An arginine on one of the target's helices stood out at this site: in the starting design, a leucine, a phenylalanine and an aspartate of the binder all gathered around it. The target was RNA polymerase from Corynebacterium, possibly a single domain of it, and the binder was a 65-residue minibinder with three helices.

Target sequence: MEHVDFTQAYREHYPAVLAFLRRRVPAERAEDLAAETFARAWRNFETVKGPVLPWFYGVARNVMREYYRKESSTPELDTIDDHDSVGVDFSPNVDLSLDINRALLTLGTADREILTLHAWEGLSAAEIAATLNLSAVNARVRLHRARTRLAEALEKTS

Starting binder: PSFFELAIRRFGPGPDVLSPEEEALVREYYDRVRAGELDLDEDFEELDDAVSRIWRRAFRLLASR

All structures and binding outcomes here are predictions drawn from a modelled interface, not measurements. Each design was made by editing the running best, initially the starting binder, and was compared with it.

## Design 1: Ser52Val

Ser52Val was flagged for a possible large loss of predicted affinity. Ser52, on the binder's third helix, had hydrogen-bonded to target Arg147, and the valine variant found no reliable binding pose. Valine branches close to the backbone, so it may have been too bulky for this spot. The edit was dropped.

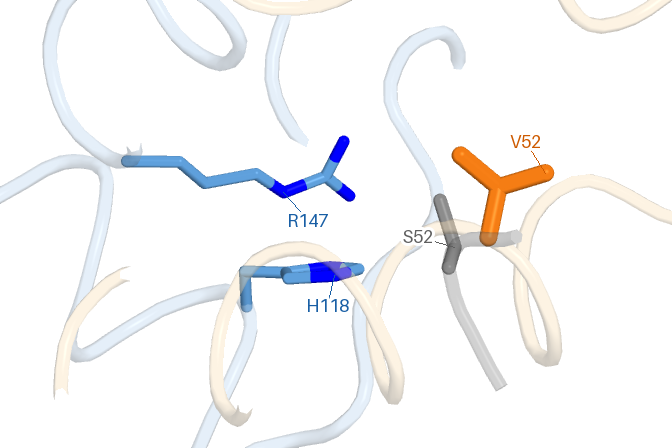
Ser52Val laid onto the earlier pose near target His118 and Arg147, with the old side chain gray, the new one orange and target residues blue. Throughout, dashed lines are the polar contacts of just the one model drawn; the description keeps to bonds found in a majority of the models.

## Design 2: Asp48Glu

Once Asp48Glu was made, the predicted interaction stayed about as strong as in the running best. Asp48, in the third helix, had packed against target Arg140 and formed a salt bridge with it. The longer glutamate kept the packing but paired with target Arg147 instead, apparently an even trade. Asp48 was retained.

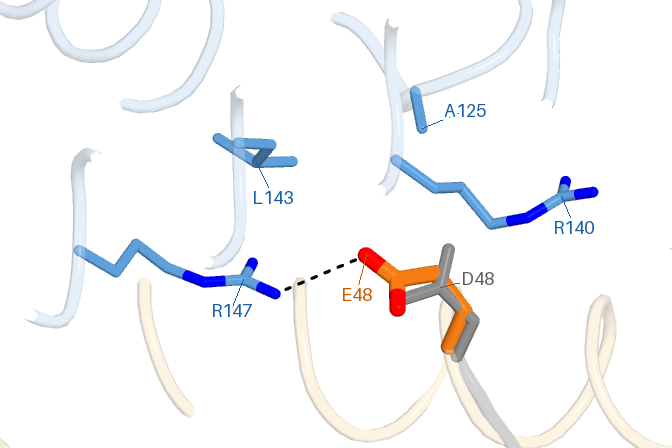
Asp48Glu among target Ala125, Arg140, Leu143 and Arg147.

## Design 3: Ser52Tyr

With Ser52Tyr, the binder's predicted hold on the target loosened sharply. Serine's hydrogen bond to target Arg147 gave way to a complex that could not be modelled with confidence. Tyrosine also has a hydroxyl, but carries it on a large ring that probably did not fit. Serine stayed.

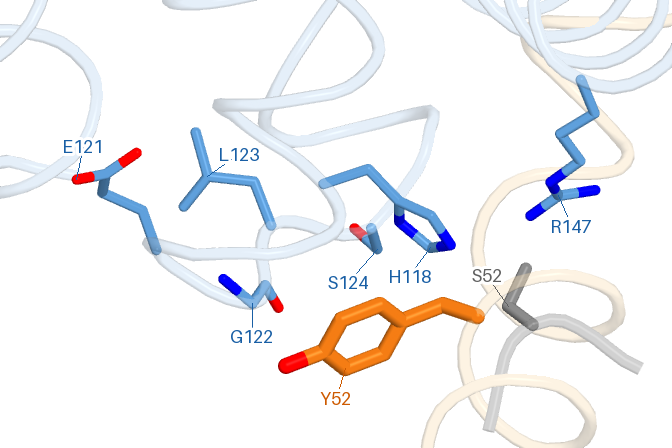
Ser52Tyr laid onto the earlier pose, with target His118, Glu121, Gly122 and Arg147 among its neighbors.

## Design 4: Tyr29Asp

Tyr29Asp raised the prospect of a steep fall in predicted affinity. Tyr29, in the second helix, had only grazed target His144 and Arg147, yet the aspartate variant had no dependable pose. Such light contact hardly explained the result; the ring may also have supported the binder's own fold. The edit was discarded.

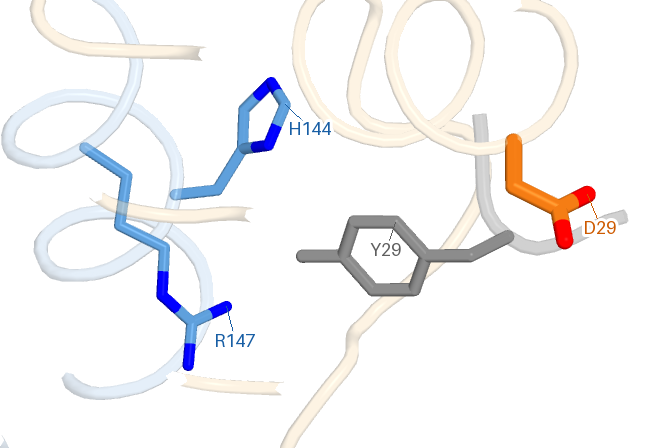
Tyr29Asp laid onto the earlier pose beside target His144 and Arg147.

## Design 5: Ser19Thr/Ala50Ser

Once Ser19Thr/Ala50Ser was introduced, the modelled interaction was severely undermined. Neither Ser19, in a binder loop, nor Ala50, in the third helix, had been in steady contact with the target, but the variant could not be placed reliably. The contacts offered no explanation, and neither edit could be singled out. Both were dropped.

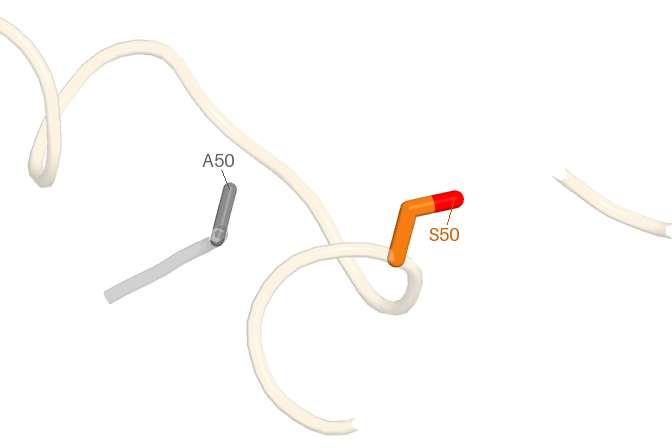
Ala50Ser laid onto the earlier pose, with no target residue near enough to draw.

## Design 6: Phe3Trp/Arg10Tyr

With Phe3Trp/Arg10Tyr, the computed grip on the target became far weaker. In the first helix, Phe3 had rested on target Leu150 and Ala151, while Arg10 formed a salt bridge with target Asp99. No convincing pose remained. The larger ring at position 3, the lost charge at position 10, or both could have been responsible. Neither edit was kept.

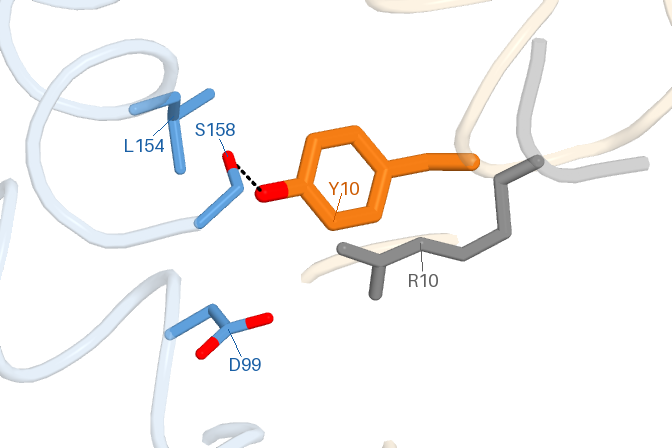
Arg10Tyr near target Asp99, Leu154 and Ser158.

## Design 7: Leu40Asp

Leu40Asp was flagged for a possible large gain in predicted affinity. Leu40, in the loop before the third helix, had packed on target Val137 and Arg140. Asp40 instead hydrogen-bonded to Arg140 through its backbone, and binder Leu38 gained both packing and a backbone hydrogen bond with that arginine. Binder Arg56 also reached the backbone of target Ala119, although binder Asp48 lost its salt bridge to Arg140.

The loop appeared to have settled around the arginine, presenting carbonyl oxygens to its guanidinium group. The added negative charge may have helped, though Asp40 formed no salt bridge. This design became the running best.

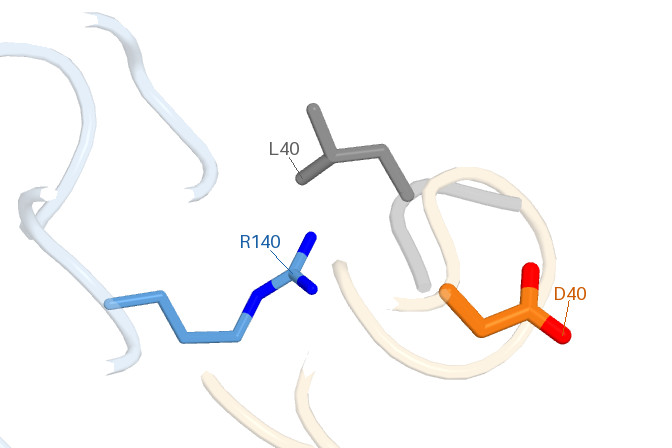
Leu40Asp beside target Arg140, with the old binder laid onto the new pose.

## Design 8: Tyr30Glu/Leu38Met

Once Tyr30Glu/Leu38Met was made, the predicted interaction was weakened. Met38 still packed on target Arg140, Val141 and His144, as leucine had, but the backbone hydrogen bonds from binder positions 38 and 40 to Arg140 disappeared. In the second helix, Glu30 gave up tyrosine's faint touch on His144, and neighboring Tyr29 lost its packing there. Either edit might have unsettled this region, and both were dropped.

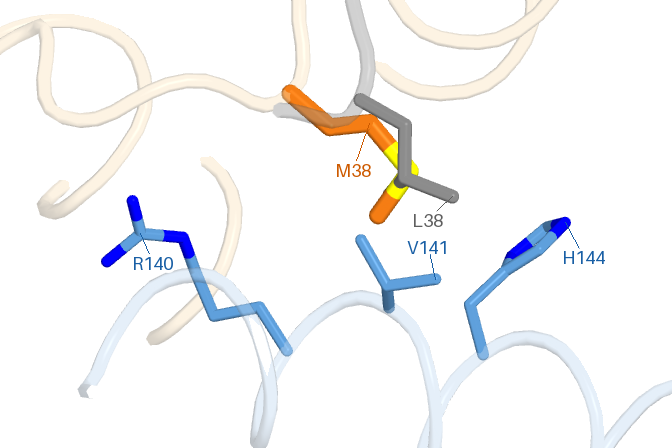
Leu38Met against target Arg140, Val141 and His144.

## Design 9: Leu6Val/Pro13Leu

With Leu6Val/Pro13Leu, the binder's predicted hold tightened. Val6, in the first helix, kept leucine's packing on target Ala151 and Leu154 and added Glu155. Loop position 13 had no steady target contact before or after. Binder Phe11 now packed on target Asp99 and Leu154, and binder Arg10 hydrogen-bonded to the Glu155 backbone, while binder Pro1 left Glu155.

A smaller side chain or a loop freed of proline could each have let the helix settle differently, so the credit could not be divided. Both edits joined Leu40Asp in the running best.

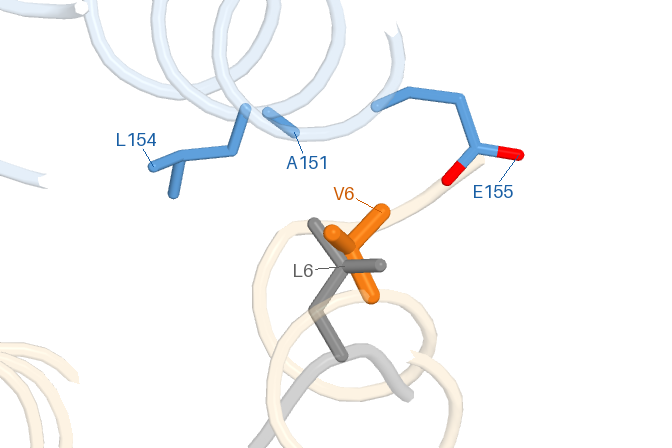
Leu6Val against target Ala151, Leu154 and Glu155.

## Design 10: Val6Gln

Val6Gln pointed to a loss of predicted affinity. Glutamine hydrogen-bonded to the backbone of target Ala151 and Glu155, but gave up valine's packing on Ala151 and Leu154. Binder Arg9 also lost its salt bridge to Glu155, and binder Ala63 its packing on target Ile100. The new polar contacts seemed a poor exchange for covering a hydrophobic patch, and valine stayed.

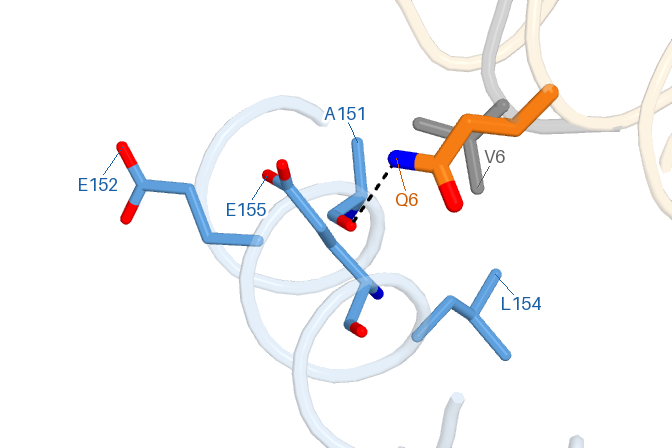
Val6Gln near target Ala151, Glu152, Leu154 and Glu155.

## Design 11: Ala63Gln

Once Ala63Gln was in place, the modelled interaction was largely preserved. Ala63, late in the third helix, had packed on target Ile100 and shared a backbone hydrogen bond with target Ser97. Glutamine kept the packing, added target Trp120, and hydrogen-bonded to target Asn101 and Trp120. The Ser97 bond vanished, as did binder Arg56's bond to the Trp120 backbone. Gains and losses apparently cancelled, and the edit was not adopted.

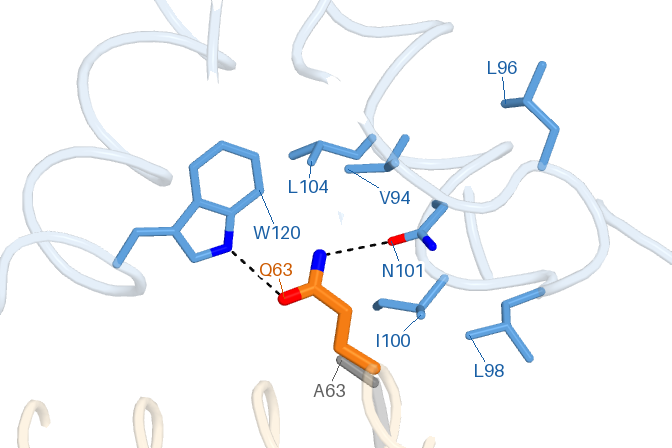
Ala63Gln with nearby target residues including Ile100, Asn101 and Trp120.

## Design 12: Ser52Gly

With Ser52Gly, the predicted hold was essentially unchanged. Glycine kept the backbone hydrogen bond that serine now made to target His118 but lost the bond to target Arg147, and binder Arg56 stopped packing on His118. The hydroxyl thus seemed dispensable. Taken with the earlier valine and tyrosine variants, this suggested that small size mattered most at position 52. The running best kept serine.

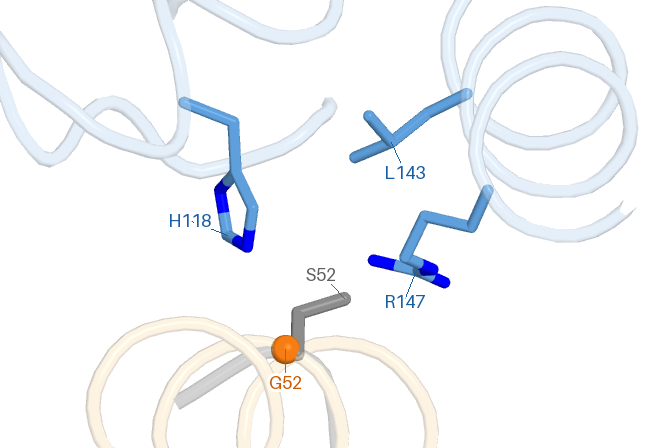
Ser52Gly beside target His118, Leu143 and Arg147.

## Design 13: Tyr30Glu/Ala63Gln

Tyr30Glu/Ala63Gln was flagged for a possible drop in predicted affinity. Gln63 packed on target Ile100 and traded alanine's bond with target Ser97 for one to Asn101, while Glu30 lost the slight contact with target His144. Binder Pro1 regained target Glu155, but binder Tyr29 slipped off His144 and Leu38 off target Arg140.

Because Ala63Gln alone had been neutral, Tyr30Glu was the likelier cause. Both designs containing it lost Tyr29's packing, suggesting that Tyr30 helped position its neighbor. Neither edit was carried forward.

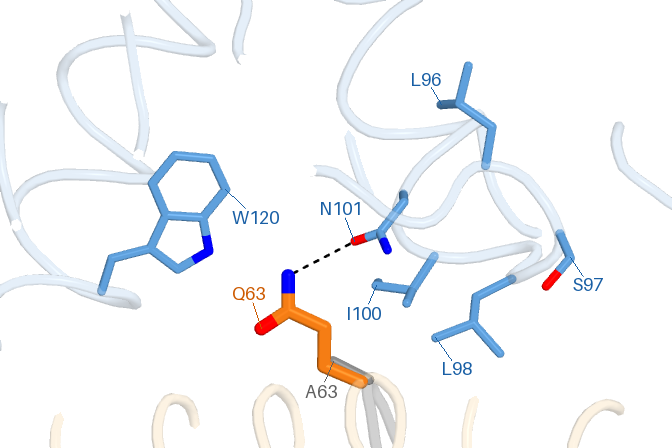
Ala63Gln near target Ser97, Ile100, Asn101 and Trp120.

## Design 14: Val26Ile

Once Val26Ile was made, the computed interaction remained much as before. Neither residue at this second-helix position touched the target steadily, and the swap preserved a branched, hydrophobic side chain. Binder Leu62 gained a backbone hydrogen bond to target Ser97, with no evident benefit. Val26 was retained.

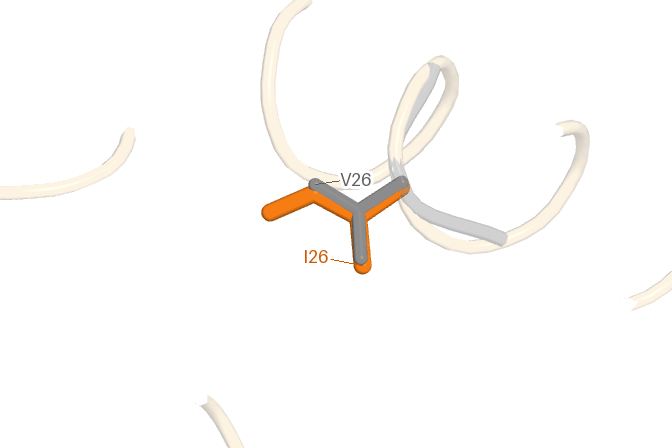
Val26Ile, with no target residue close enough to be drawn.

## Design 15: Phe44Tyr

With Phe44Tyr, the binder's predicted grip loosened. Phe44, early in the third helix, had packed on target Arg140, whereas tyrosine only brushed it. Binder Glu45 gained packing and a salt bridge with Arg140, but binder Leu38 lost its hydrogen bond and packing there, along with its contact with target Val141. The added hydroxyl probably disturbed the fit around the arginine, and the edit was dropped.

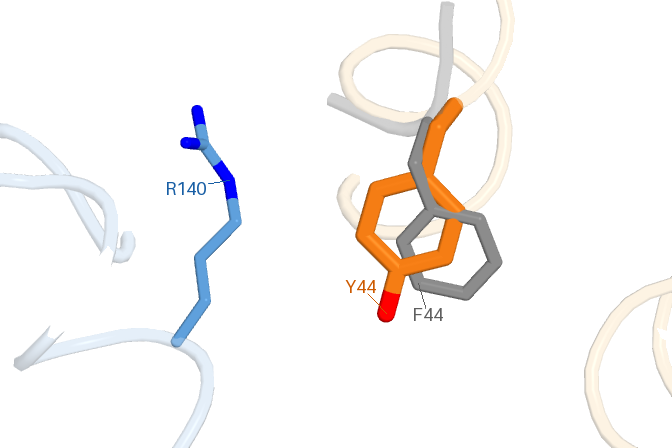
Phe44Tyr beside target Arg140.

## Design 16: Ser52Gly/Arg60Ala

Ser52Gly/Arg60Ala registered as a possible draw in predicted affinity. Gly52 again kept the bond to target His118 and lost that to Arg147. In the same helix, Ala60 gave up arginine's hydrogen bond to the backbone of target Ala119, and binder Arg56 lost its contacts with Ala119 and Trp120. These contacts apparently contributed little overall. The running best was left as it was.

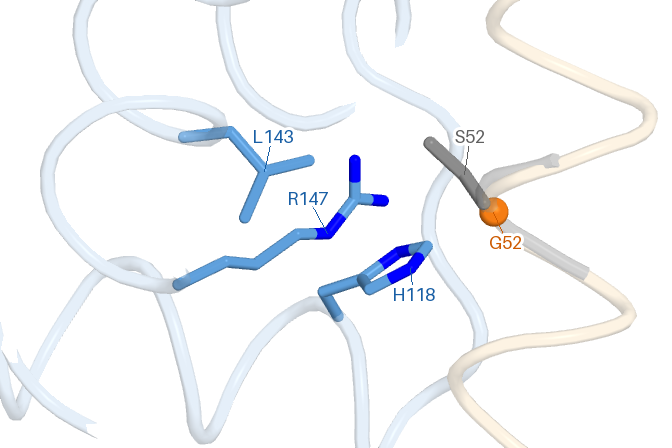
Ser52Gly with target His118, Leu143 and Arg147.

## Design 17: Leu38Tyr/Arg65Asp

Once Leu38Tyr/Arg65Asp was introduced, the predicted interaction suffered. Tyr38 only skimmed target Val141 and His144 and lost leucine's contacts with Arg140, from which binder Asp40 and Phe44 also disengaged. At the binder's C-terminus, Asp65 lost arginine's faint contact with target Ser97, and nearby Ala63 left target Ile100. A ring too large for the loop was a plausible cause, but the edits were not tested separately. Both were discarded.

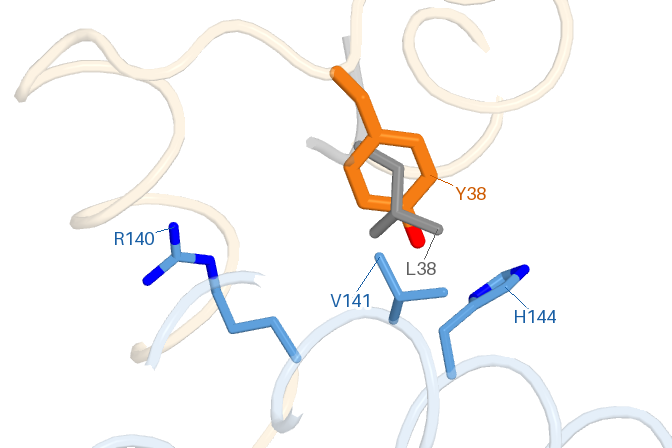
Leu38Tyr near target Arg140, Val141 and His144.

## Design 18: Glu45Ile/Arg56Gln

With Glu45Ile/Arg56Gln, both in the third helix, the modelled hold slackened. Ile45 packed on target Arg140, which glutamate had scarcely touched. Binder Asp39 gained a backbone bond to Arg140 and Asp40 packed on target Val137, but binder Leu38 lost Arg140 and Tyr29 lost target His144. The shorter Gln56 kept target His118 while losing arginine's reach to Ala119, Trp120 and Gly122. Either disturbance could have explained the decline, and neither edit was kept.

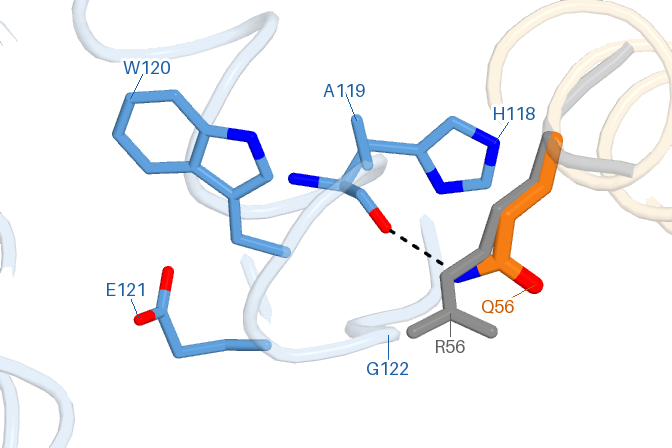
Arg56Gln beside target residues His118 through Gly122.

## Design 19: Phe44Lys

Phe44Lys was flagged for a possible large loss in predicted affinity. Lysine made no steady target contact where phenylalanine had packed on Arg140. Binder Leu38 lost its bond and packing with that arginine, and binder Asp48 lost the salt bridge it now made with target Arg147. Removing the ring and placing a positive charge near arginines probably both hurt. Phe44 stayed.

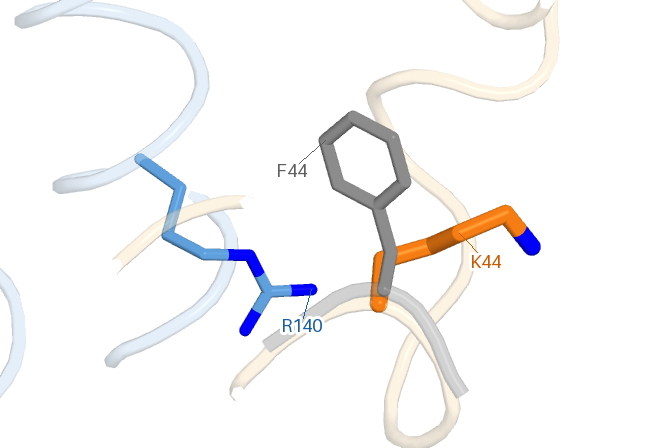
Phe44Lys near target Arg140.

## What the predictions favor

The overall best was design 9, carrying Leu6Val/Pro13Leu/Leu40Asp. It had a confidently modelled interface and was predicted to bind far better than the start.

Final binder: PSFFEVAIRRFGLGPDVLSPEEEALVREYYDRVRAGELDDDEDFEELDDAVSRIWRRAFRLLASR

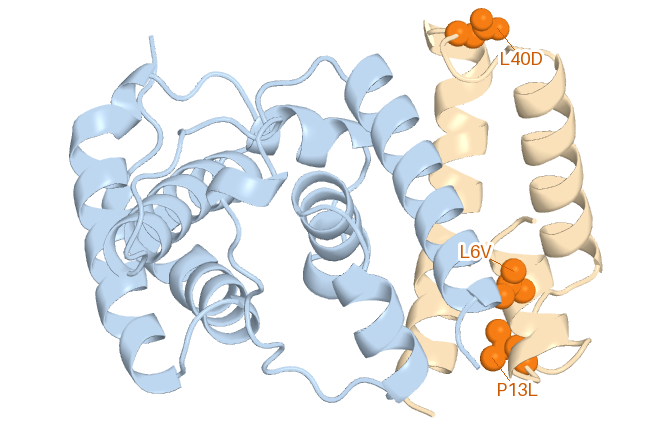
The final complex, with the target pale blue, the binder pale orange and side chains that differ from the start as orange spheres.

The predictions favored a close fit around target Arg140, with backbone hydrogen bonds from binder residues 38, 40 and 41, aspartate rather than leucine at 40, and packing from Leu38 and Phe44. An acid of either length served at binder position 48. Beside target His118 and Arg147, position 52 needed to be small, and near target His144 the binder fared best with Tyr29 and Tyr30 intact.

Hydrophobic side chains carried much of the remaining interface. Binder Phe3, Val6 and Phe11 covered the patch around target Leu154, flanked by polar contacts from binder Arg9 and Arg10. Binder Trp55 and Phe59, never edited, lay against target Ala119, Leu150 and their neighbors, while binder Arg56 bonded to the target backbone from His118 to Trp120.

The predictions argued against valine or tyrosine at binder position 52, tyrosine or lysine at 44, acids at 29 and probably 30, and glutamine at 6. Added hydrogen bonds or salt bridges brought no predicted gain when they came at the expense of established packing.